# Substitutions in a minibinder against an NlpC/P60 family protein

The surface covered by this binder was a helical patch of aromatic and aliphatic side chains, bordered by loops rich in glycine and polar residues. It belonged to an NlpC/P60 family protein from Pseudomonadota, and the binder was a 75-residue helical miniprotein.

Target sequence: MSDFDDATAADWLNGHAFATSNQACATHVRLALHAGGIDIPAVPARRDAKNYGSLLIEQGFVELSPAEQILPARGDVAVIQPYAGGNPAGHVTMYTGQQWVSDFRQTDMWSGPGYRTHKPPFKVYRWRGAQP

Starting binder: SPPLSPDEELLVFLEMLAVLVRERRRRYRALGGAARRRARRAAAENDDDGYGNPELDRERIKAIRRKIRRLRRAQ

The predicted pose of the binder on its target:
Amino acid sequence: MSDFDDATAADWLNGHAFATSNQACATHVRLALHAGGIDIPAVPARRDAKNYGSLLIEQGFVELSPAEQILPARGDVAVIQPYAGGNPAGHVTMYTGQQWVSDFRQTDMWSGPGYRTHKPPFKVYRWRGAQP
Amino acid sequence: SPPLSPDEELLVFLEMLAVLVRERRRRYRALGGAARRRARRAAAENDDDGYGNPELDRERIKAIRRKIRRLRRAQ
Repeated sequence: MSDFDDATAADWLNGHAFATSNQACATHVRLALHAGGIDIPAVPARRDAKNYGSLLIEQGFVELSPAEQILPARGDVAVIQPYAGGNPAGHVTMYTGQQWVSDFRQTDMWSGPGYRTHKPPFKVYRWRGAQP
Repeated sequence: SPPLSPDEELLVFLEMLAVLVRERRRRYRALGGAARRRARRAAAENDDDGYGNPELDRERIKAIRRKIRRLRRAQ
């Protein structure tokens, strides 16, 4: 039975963040989740950031409603689909309680101007844990 | 699931480095000098993650090598 230590995951991200993006958002979020006790396997077919939603749901995360995602909580994971001209892998990032962090510390959920301008489809996921 | 050990984290970043080196080599083989200059200008305007910019590949490789060195020293 998995349990998620969101504080430890957030600390992992903060301790490992690069100064700028190095195209390692999915790797960093996966390793942060592992540090917090959630084992995301390195499945080749779903390795890209854009595919993380189903992996998160399988582990006990749930997709937030639009109202819920306005107020992010530590451990929330945003999965952003690619936009034309950007990285085809999309983006994935976790809220640390103070800011969104992936492989670098982000100024907002969108990470950079390309995502901020295009606003491609995205979903935010929150840990609900094992059912009683 | 327990967290990854330092050795397992090292292997993850070593694998990432190997992939990035191969991709940078592929990109450099595909580009002439003018094409490299165009790619640098386009990537300077793409400030999300620098995807497709071979000069930023070099900086990524350096950053990941520094991370690997830190992980090795922690052992």

Every structure here was predicted, and every effect was computed from the modelled interface rather than measured. Substitutions always refer to the binder, and target residues are labelled as such.

## Y51→F and K67→N

Binder Y51, in a loop, lay against target Q23, N87 and P88, while binder K67 in helix 3 rested on target H16. Predicted binding was diminished by this pair. The mutant could not be placed reliably, so there were no contacts to show whether losing the hydroxyl or the long cationic side chain mattered more.

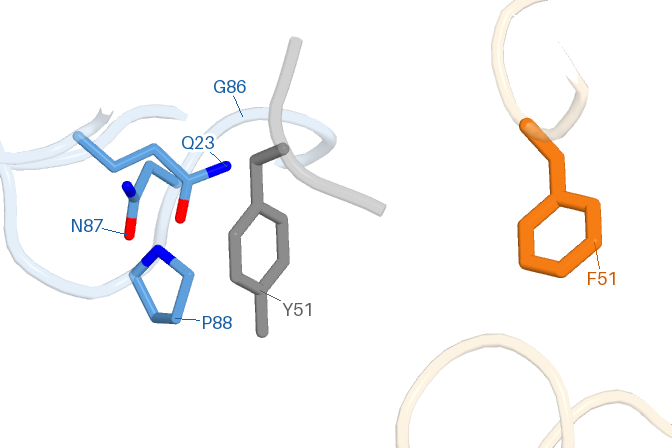
Y51→F laid onto the earlier pose, with the old side chain gray, the new one orange and target Q23, G86, N87 and P88 blue. Throughout, dashed lines are the polar contacts of just the one model drawn; the description keeps to bonds found in a majority of the models.

## P2→I and D49→L

Near the binder's N terminus, P2 only grazed target H34. Binder loop residue D49 touched target Q23 and hydrogen-bonded to target N87. Relative to the starting design, these substitutions weakened the predicted association. No trustworthy pose emerged. Leucine cannot make aspartate's side-chain hydrogen bond, but removing the proline may also have contributed.

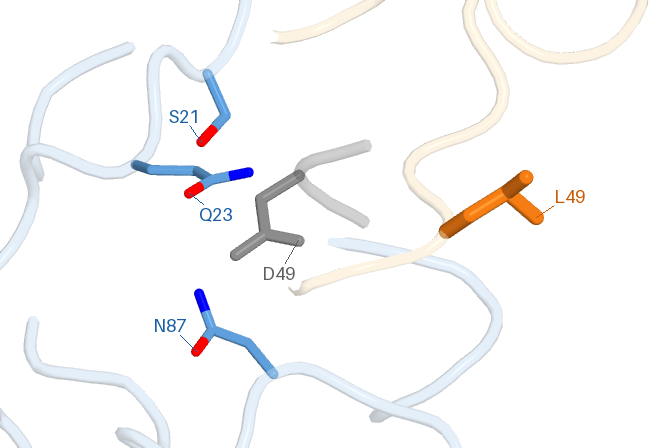
D49→L overlaid on the earlier pose near target S21, Q23 and N87.

## D47→T and D49→K

In the binder's loop, D47 leaned on target P113, and D49 met target Q23 and N87. Honestly, this mutant looked like a step backward in the prediction, and its placement was uncertain. Trading two negative charges for a positive one may have unsettled the loop, though neither substitution was tested alone.

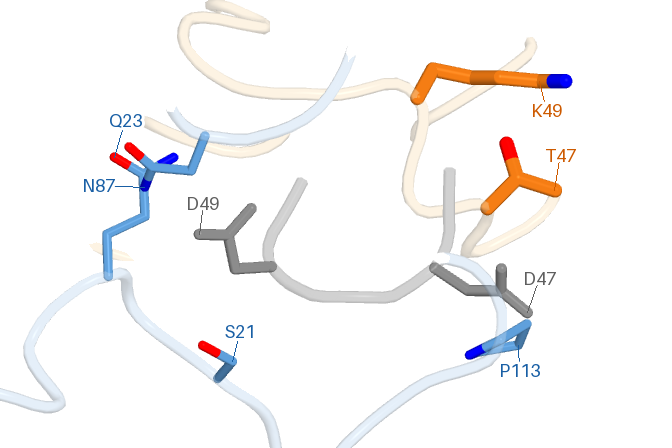
D47→T and D49→K overlaid on the earlier pose with target S21, Q23, N87 and P113.

## S1→K and R60→T

The binder's terminal S1 touched target D39, and its R60 in helix 3 lay along target N22 and Q23. With both substitutions made, the binder was expected to bind worse, so the starting design stayed. Threonine might have lacked arginine's reach, but without a dependable pose the cause remained open.

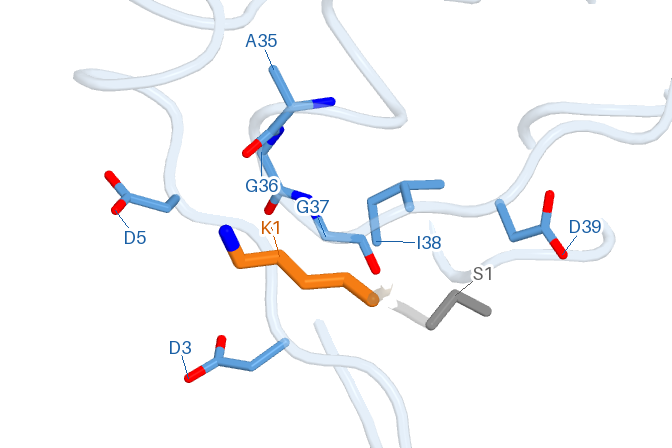
S1→K overlaid on the earlier pose near target D3, D5 and A35 through D39.

## K67→R

This mutant changed only the helix 3 lysine that rested on target H16. Its computed effect on binding was about nil, and it was not kept. Arginine, with its broad guanidinium group, hydrogen-bonded to the backbone of target H16 and reached target F18. Binder E9 also switched its hydrogen bond from target W12 to H16. The added contacts brought no evident benefit.

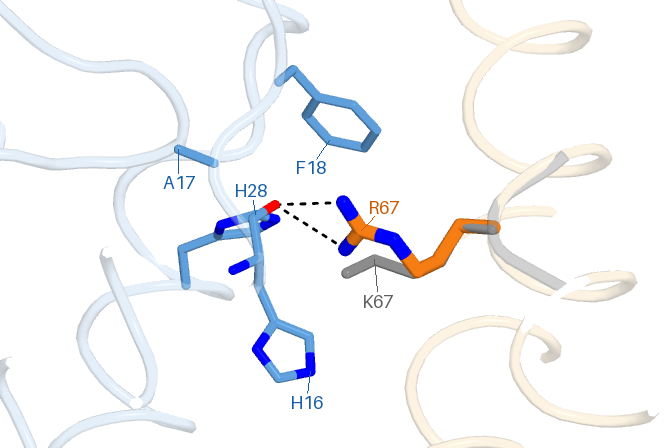
K67→R beside target H16, A17, F18 and H28.

## D48→I and K67→R

Binder loop residue D48 hydrogen-bonded to target Y83 and the backbone of target G114 and Y115, while binder K67 touched target H16. Modelled binding was enhanced by the pair, which became the best design so far.

R67 again engaged target H16 and F18, but I48 merely brushed target T20 and S21. Binder Y51 picked up target G86, binder E9 bonded to target H16, and binder D49 lost its bond to target N87. Since K67→R alone had been neutral, D48→I appeared to make the difference, at least alongside arginine. Its sparse contacts did not explain why, although a rearranged loop was one possibility.

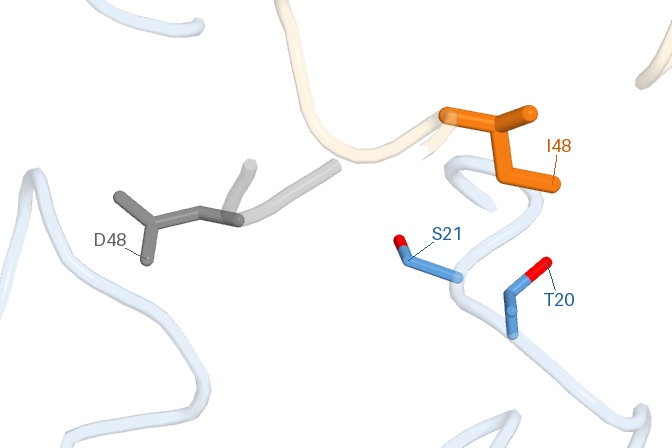
D48→I near target T20 and S21, with the old binder laid onto the new pose.

## L4→S and A63→S

L4, in the binder's N-terminal loop, nestled against target L31 and H34, and A63 in helix 3 touched target F18. Relative to the best design so far, the two serines weakened the computed association and were dropped. S63 kept the contact with target F18, whereas S4 only skimmed target R30, L31 and H34. Hydrogen bonds from the binder to target H34 and H16 also disappeared. Lost hydrophobic packing at position 4 was a plausible cause, but it was not isolated.

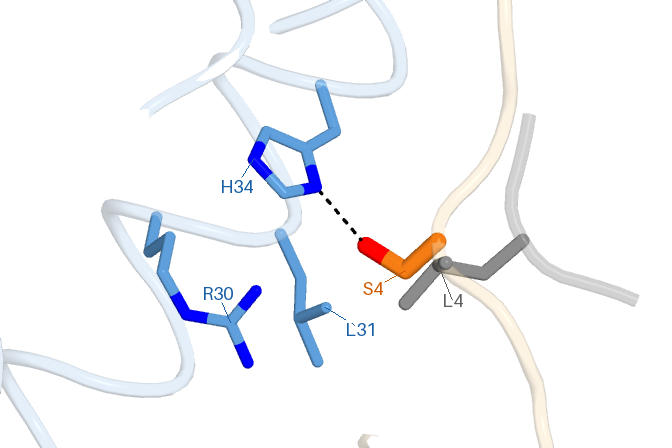
L4→S beside target R30, L31 and H34.

## V19→E and A63→S

Binder V19 in helix 1 had no lasting contact with the target, and binder A63 sat against target F18. This mutant looked like an improvement in the model, and both substitutions were carried forward. The S63 hydroxyl hydrogen-bonded to target N22, while E19 stayed off the interface. Either that bond or a more polar, helix-friendly residue at position 19 might have helped. Serine 63 had also been in the preceding loser, so it guaranteed nothing.

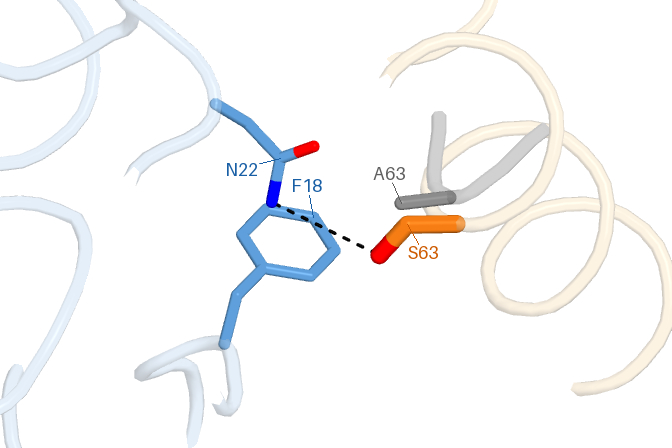
A63→S beside target F18 and N22.

## M16→Q

M16 in the binder's helix 1 pressed against target A24 and T27. With glutamine there, the binder was predicted to bind far better, and this became the best design so far.

Q16 itself made no persistent contact. Instead the pose shifted: binder P6 settled against target W12, H34 and A35, while binder S1 released target D39, and binder P2 and L4 gave up contacts with target H34. Methionine may have held the helix in a less favorable position, whereas glutamine, similar in length but comfortable in water, let it move.

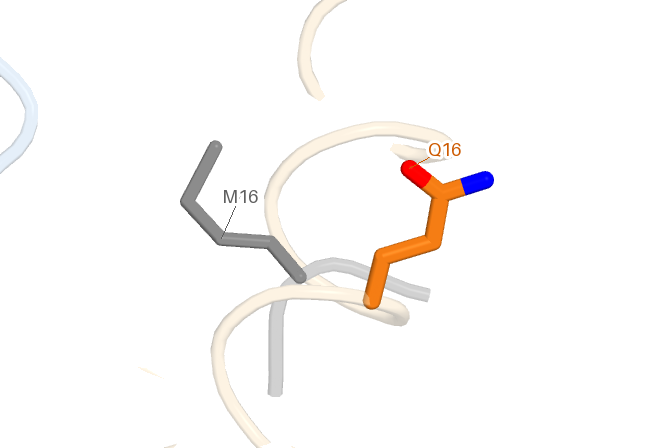
M16→Q with the old binder laid onto the new pose and no target residue near enough to draw.

## I48→D and R67→F

By now binder I48 lay on target P113 and G114. Binder R67 touched target H16 and F18 and hydrogen-bonded to the backbone of target H16 and A17. The predicted effect of replacing both was unfavorable, so neither change was kept.

F67 preserved the packing but could not make those hydrogen bonds. D48 regained its bonds to target Y83, G114 and Y115, while binder D49 lost its own to target Y83 and G114. The adjacent aspartates seemed to compete for one site, though that cost could not be separated from the loss of arginine.

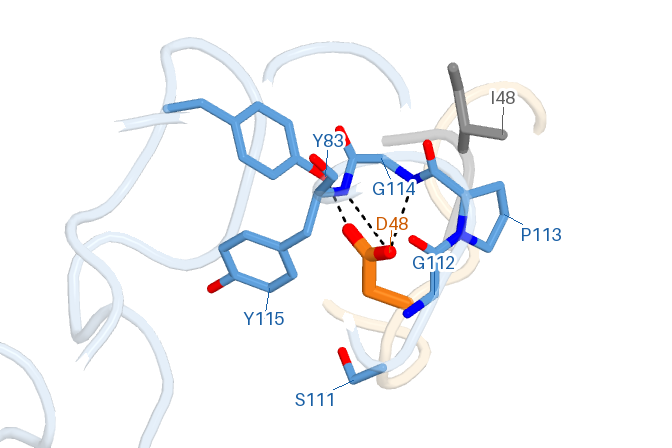
I48→D near target Y83 and S111 through Y115, with the old binder laid onto the new pose.

## L10→G

Binder L10 in helix 1 sat among target W12, H16, H28 and L31. Predicted binding was greatly diminished by glycine, which retained only a faint touch on target L31. Removing the side chain probably left this hydrophobic patch unfilled, and glycine may also have loosened the helix. Leucine stayed.

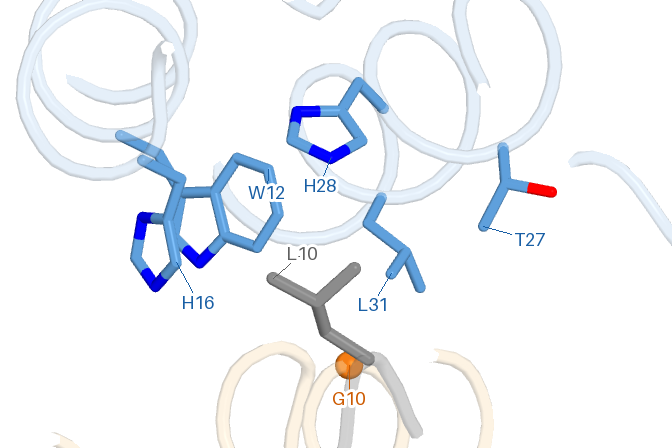
L10→G among target W12, H16, T27, H28 and L31.

## D7→H and R60→H

Binder D7 in helix 1 hydrogen-bonded to target W12 and H16, and binder R60 touched target Q23. Relative to the best design so far, the histidines sharply weakened the modelled association and were discarded. No convincing pose was found. Histidine may have been a poor replacement for a carboxylate that accepts hydrogen bonds, but the change at position 60 could have shared the blame.

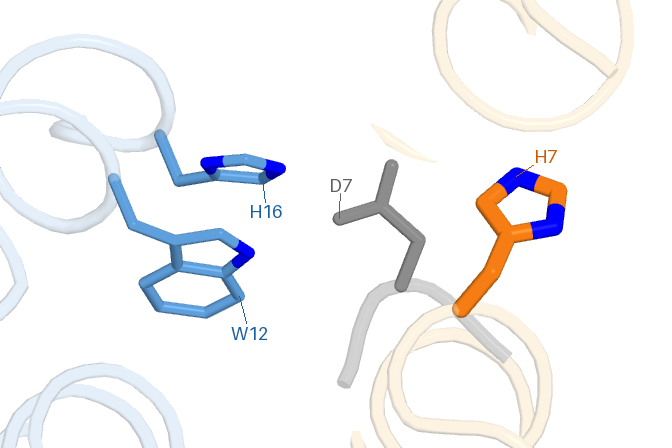
D7→H overlaid on the earlier pose beside target W12 and H16.

## L10→Y and I48→D

Binder L10 occupied the patch formed by target W12, H16, H28 and L31, and binder I48 rested on target P113 and G114. Frankly, this mutant looked like a large step backward in the prediction, and it was set aside.

Y10 hydrogen-bonded to target H28 but no longer touched target W12. Binder P6 and D7 lost their hold on that tryptophan too, while D48 again bonded to target Y83, G114 and Y115. The bulkier ring may have pushed helix 1 away, although I48→D had also appeared in an earlier loser.

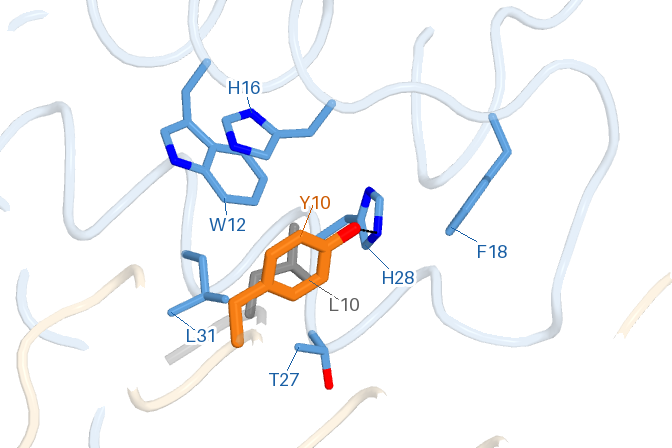
L10→Y among target W12, H16, F18, T27, H28 and L31.

## Y51→F and L71→K

Binder Y51 lay against target Q23 and N87, with a hydrogen bond from its backbone to that glutamine. Binder L71 in helix 3 scarcely reached target H16. With both replaced, the binder was expected to bind far worse, and neither change was retained. The pose was too uncertain to explain the loss. Both mutants containing Y51→F had fared badly, hinting that the hydroxyl mattered, but each carried a second substitution.

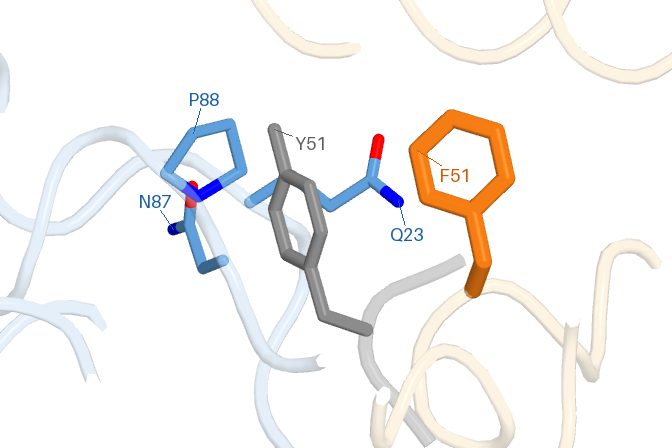
Y51→F overlaid on the earlier pose beside target Q23, N87 and P88.

## D7→M

Here binder D7, the hydrogen-bond partner of target W12 and H16, was changed alone. The computed effect on binding was strongly unfavorable, so aspartate stayed. M7 made only glancing contact with target H16, and binder P6 came away from target W12 and A35. A short carboxylate suits the ring NH groups of tryptophan and histidine, and its bonds probably anchored the start of helix 1.

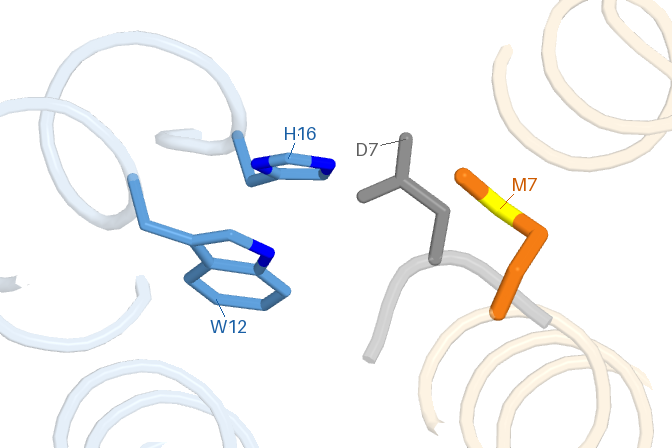
D7→M beside target W12 and H16.

## L17→Y

Binder L17 in helix 1 lay just within reach of target N22, Q23 and A24. Predicted binding was essentially unaffected by tyrosine, which was not adopted. Y17 hydrogen-bonded to target Q23 and the backbone of target N22, and binder R60 gained contact with that asparagine. At this polar site, the new bonds may simply have replaced bonds to water.

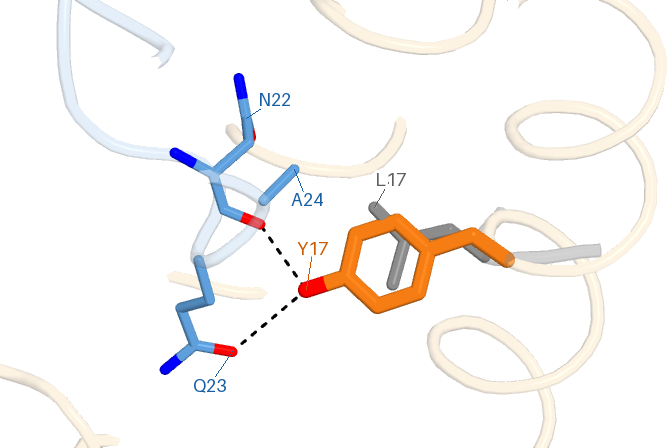
L17→Y beside target N22, Q23 and A24.

## The resulting design

The best design overall came from the M16→Q step and also carried V19→E, D48→I, A63→S and K67→R. It was predicted to bind far better than the start, with a confidently modelled interface.

Final binder: SPPLSPDEELLVFLEQLAELVRERRRRYRALGGAARRRARRAAAENDIDGYGNPELDRERIKSIRRRIRRLRRAQ

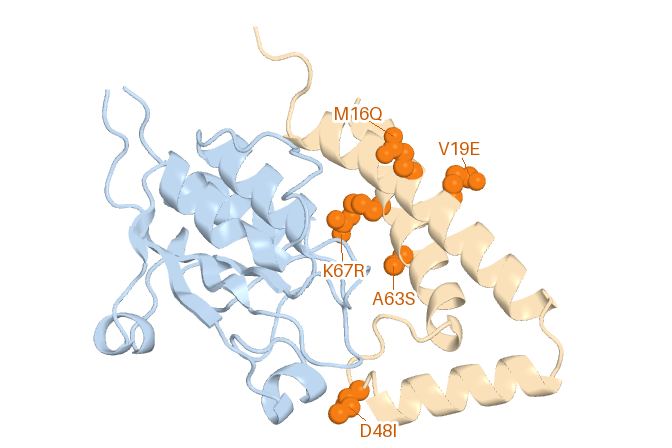
The whole final complex, with the target pale blue, the binder pale orange and side chains that differ from the start as orange spheres.

## What this target wanted from a binder

The predictions favored seating helix 1 on the target's aromatic patch. The clearest requirements, each supported by a single substitution, were a hydrogen-bond acceptor like aspartate at binder position 7, facing target W12 and H16, and an aliphatic side chain like leucine at position 10, among target W12, H16, H28 and L31. Binder P6, F13 and L14 added packing around them, and binder E9 formed a salt bridge with target R30. At position 16, polar glutamine was much preferred to methionine, despite making no steady contact.

In the binder's loop, the favored arrangement put hydrophobic I48 on target P113 and G114, acidic D49 against target Y83 and the G114–Y115 backbone, and Y51 on target Q23 and N87. Helix 3 offered a small hydroxyl at position 63 to target N22 and arginine at position 67 to the backbone of target H16 and A17. These preferences came mostly from paired substitutions and were less certain.

The predictions argued against methionine at position 7 and glycine at position 10. More tentatively, they disfavored histidine at 7, tyrosine at 10, aspartate at 48 and replacing D49 or Y51. Extra hydrogen bonds alone, as with L17→Y or K67→R, were not enough to improve predicted binding.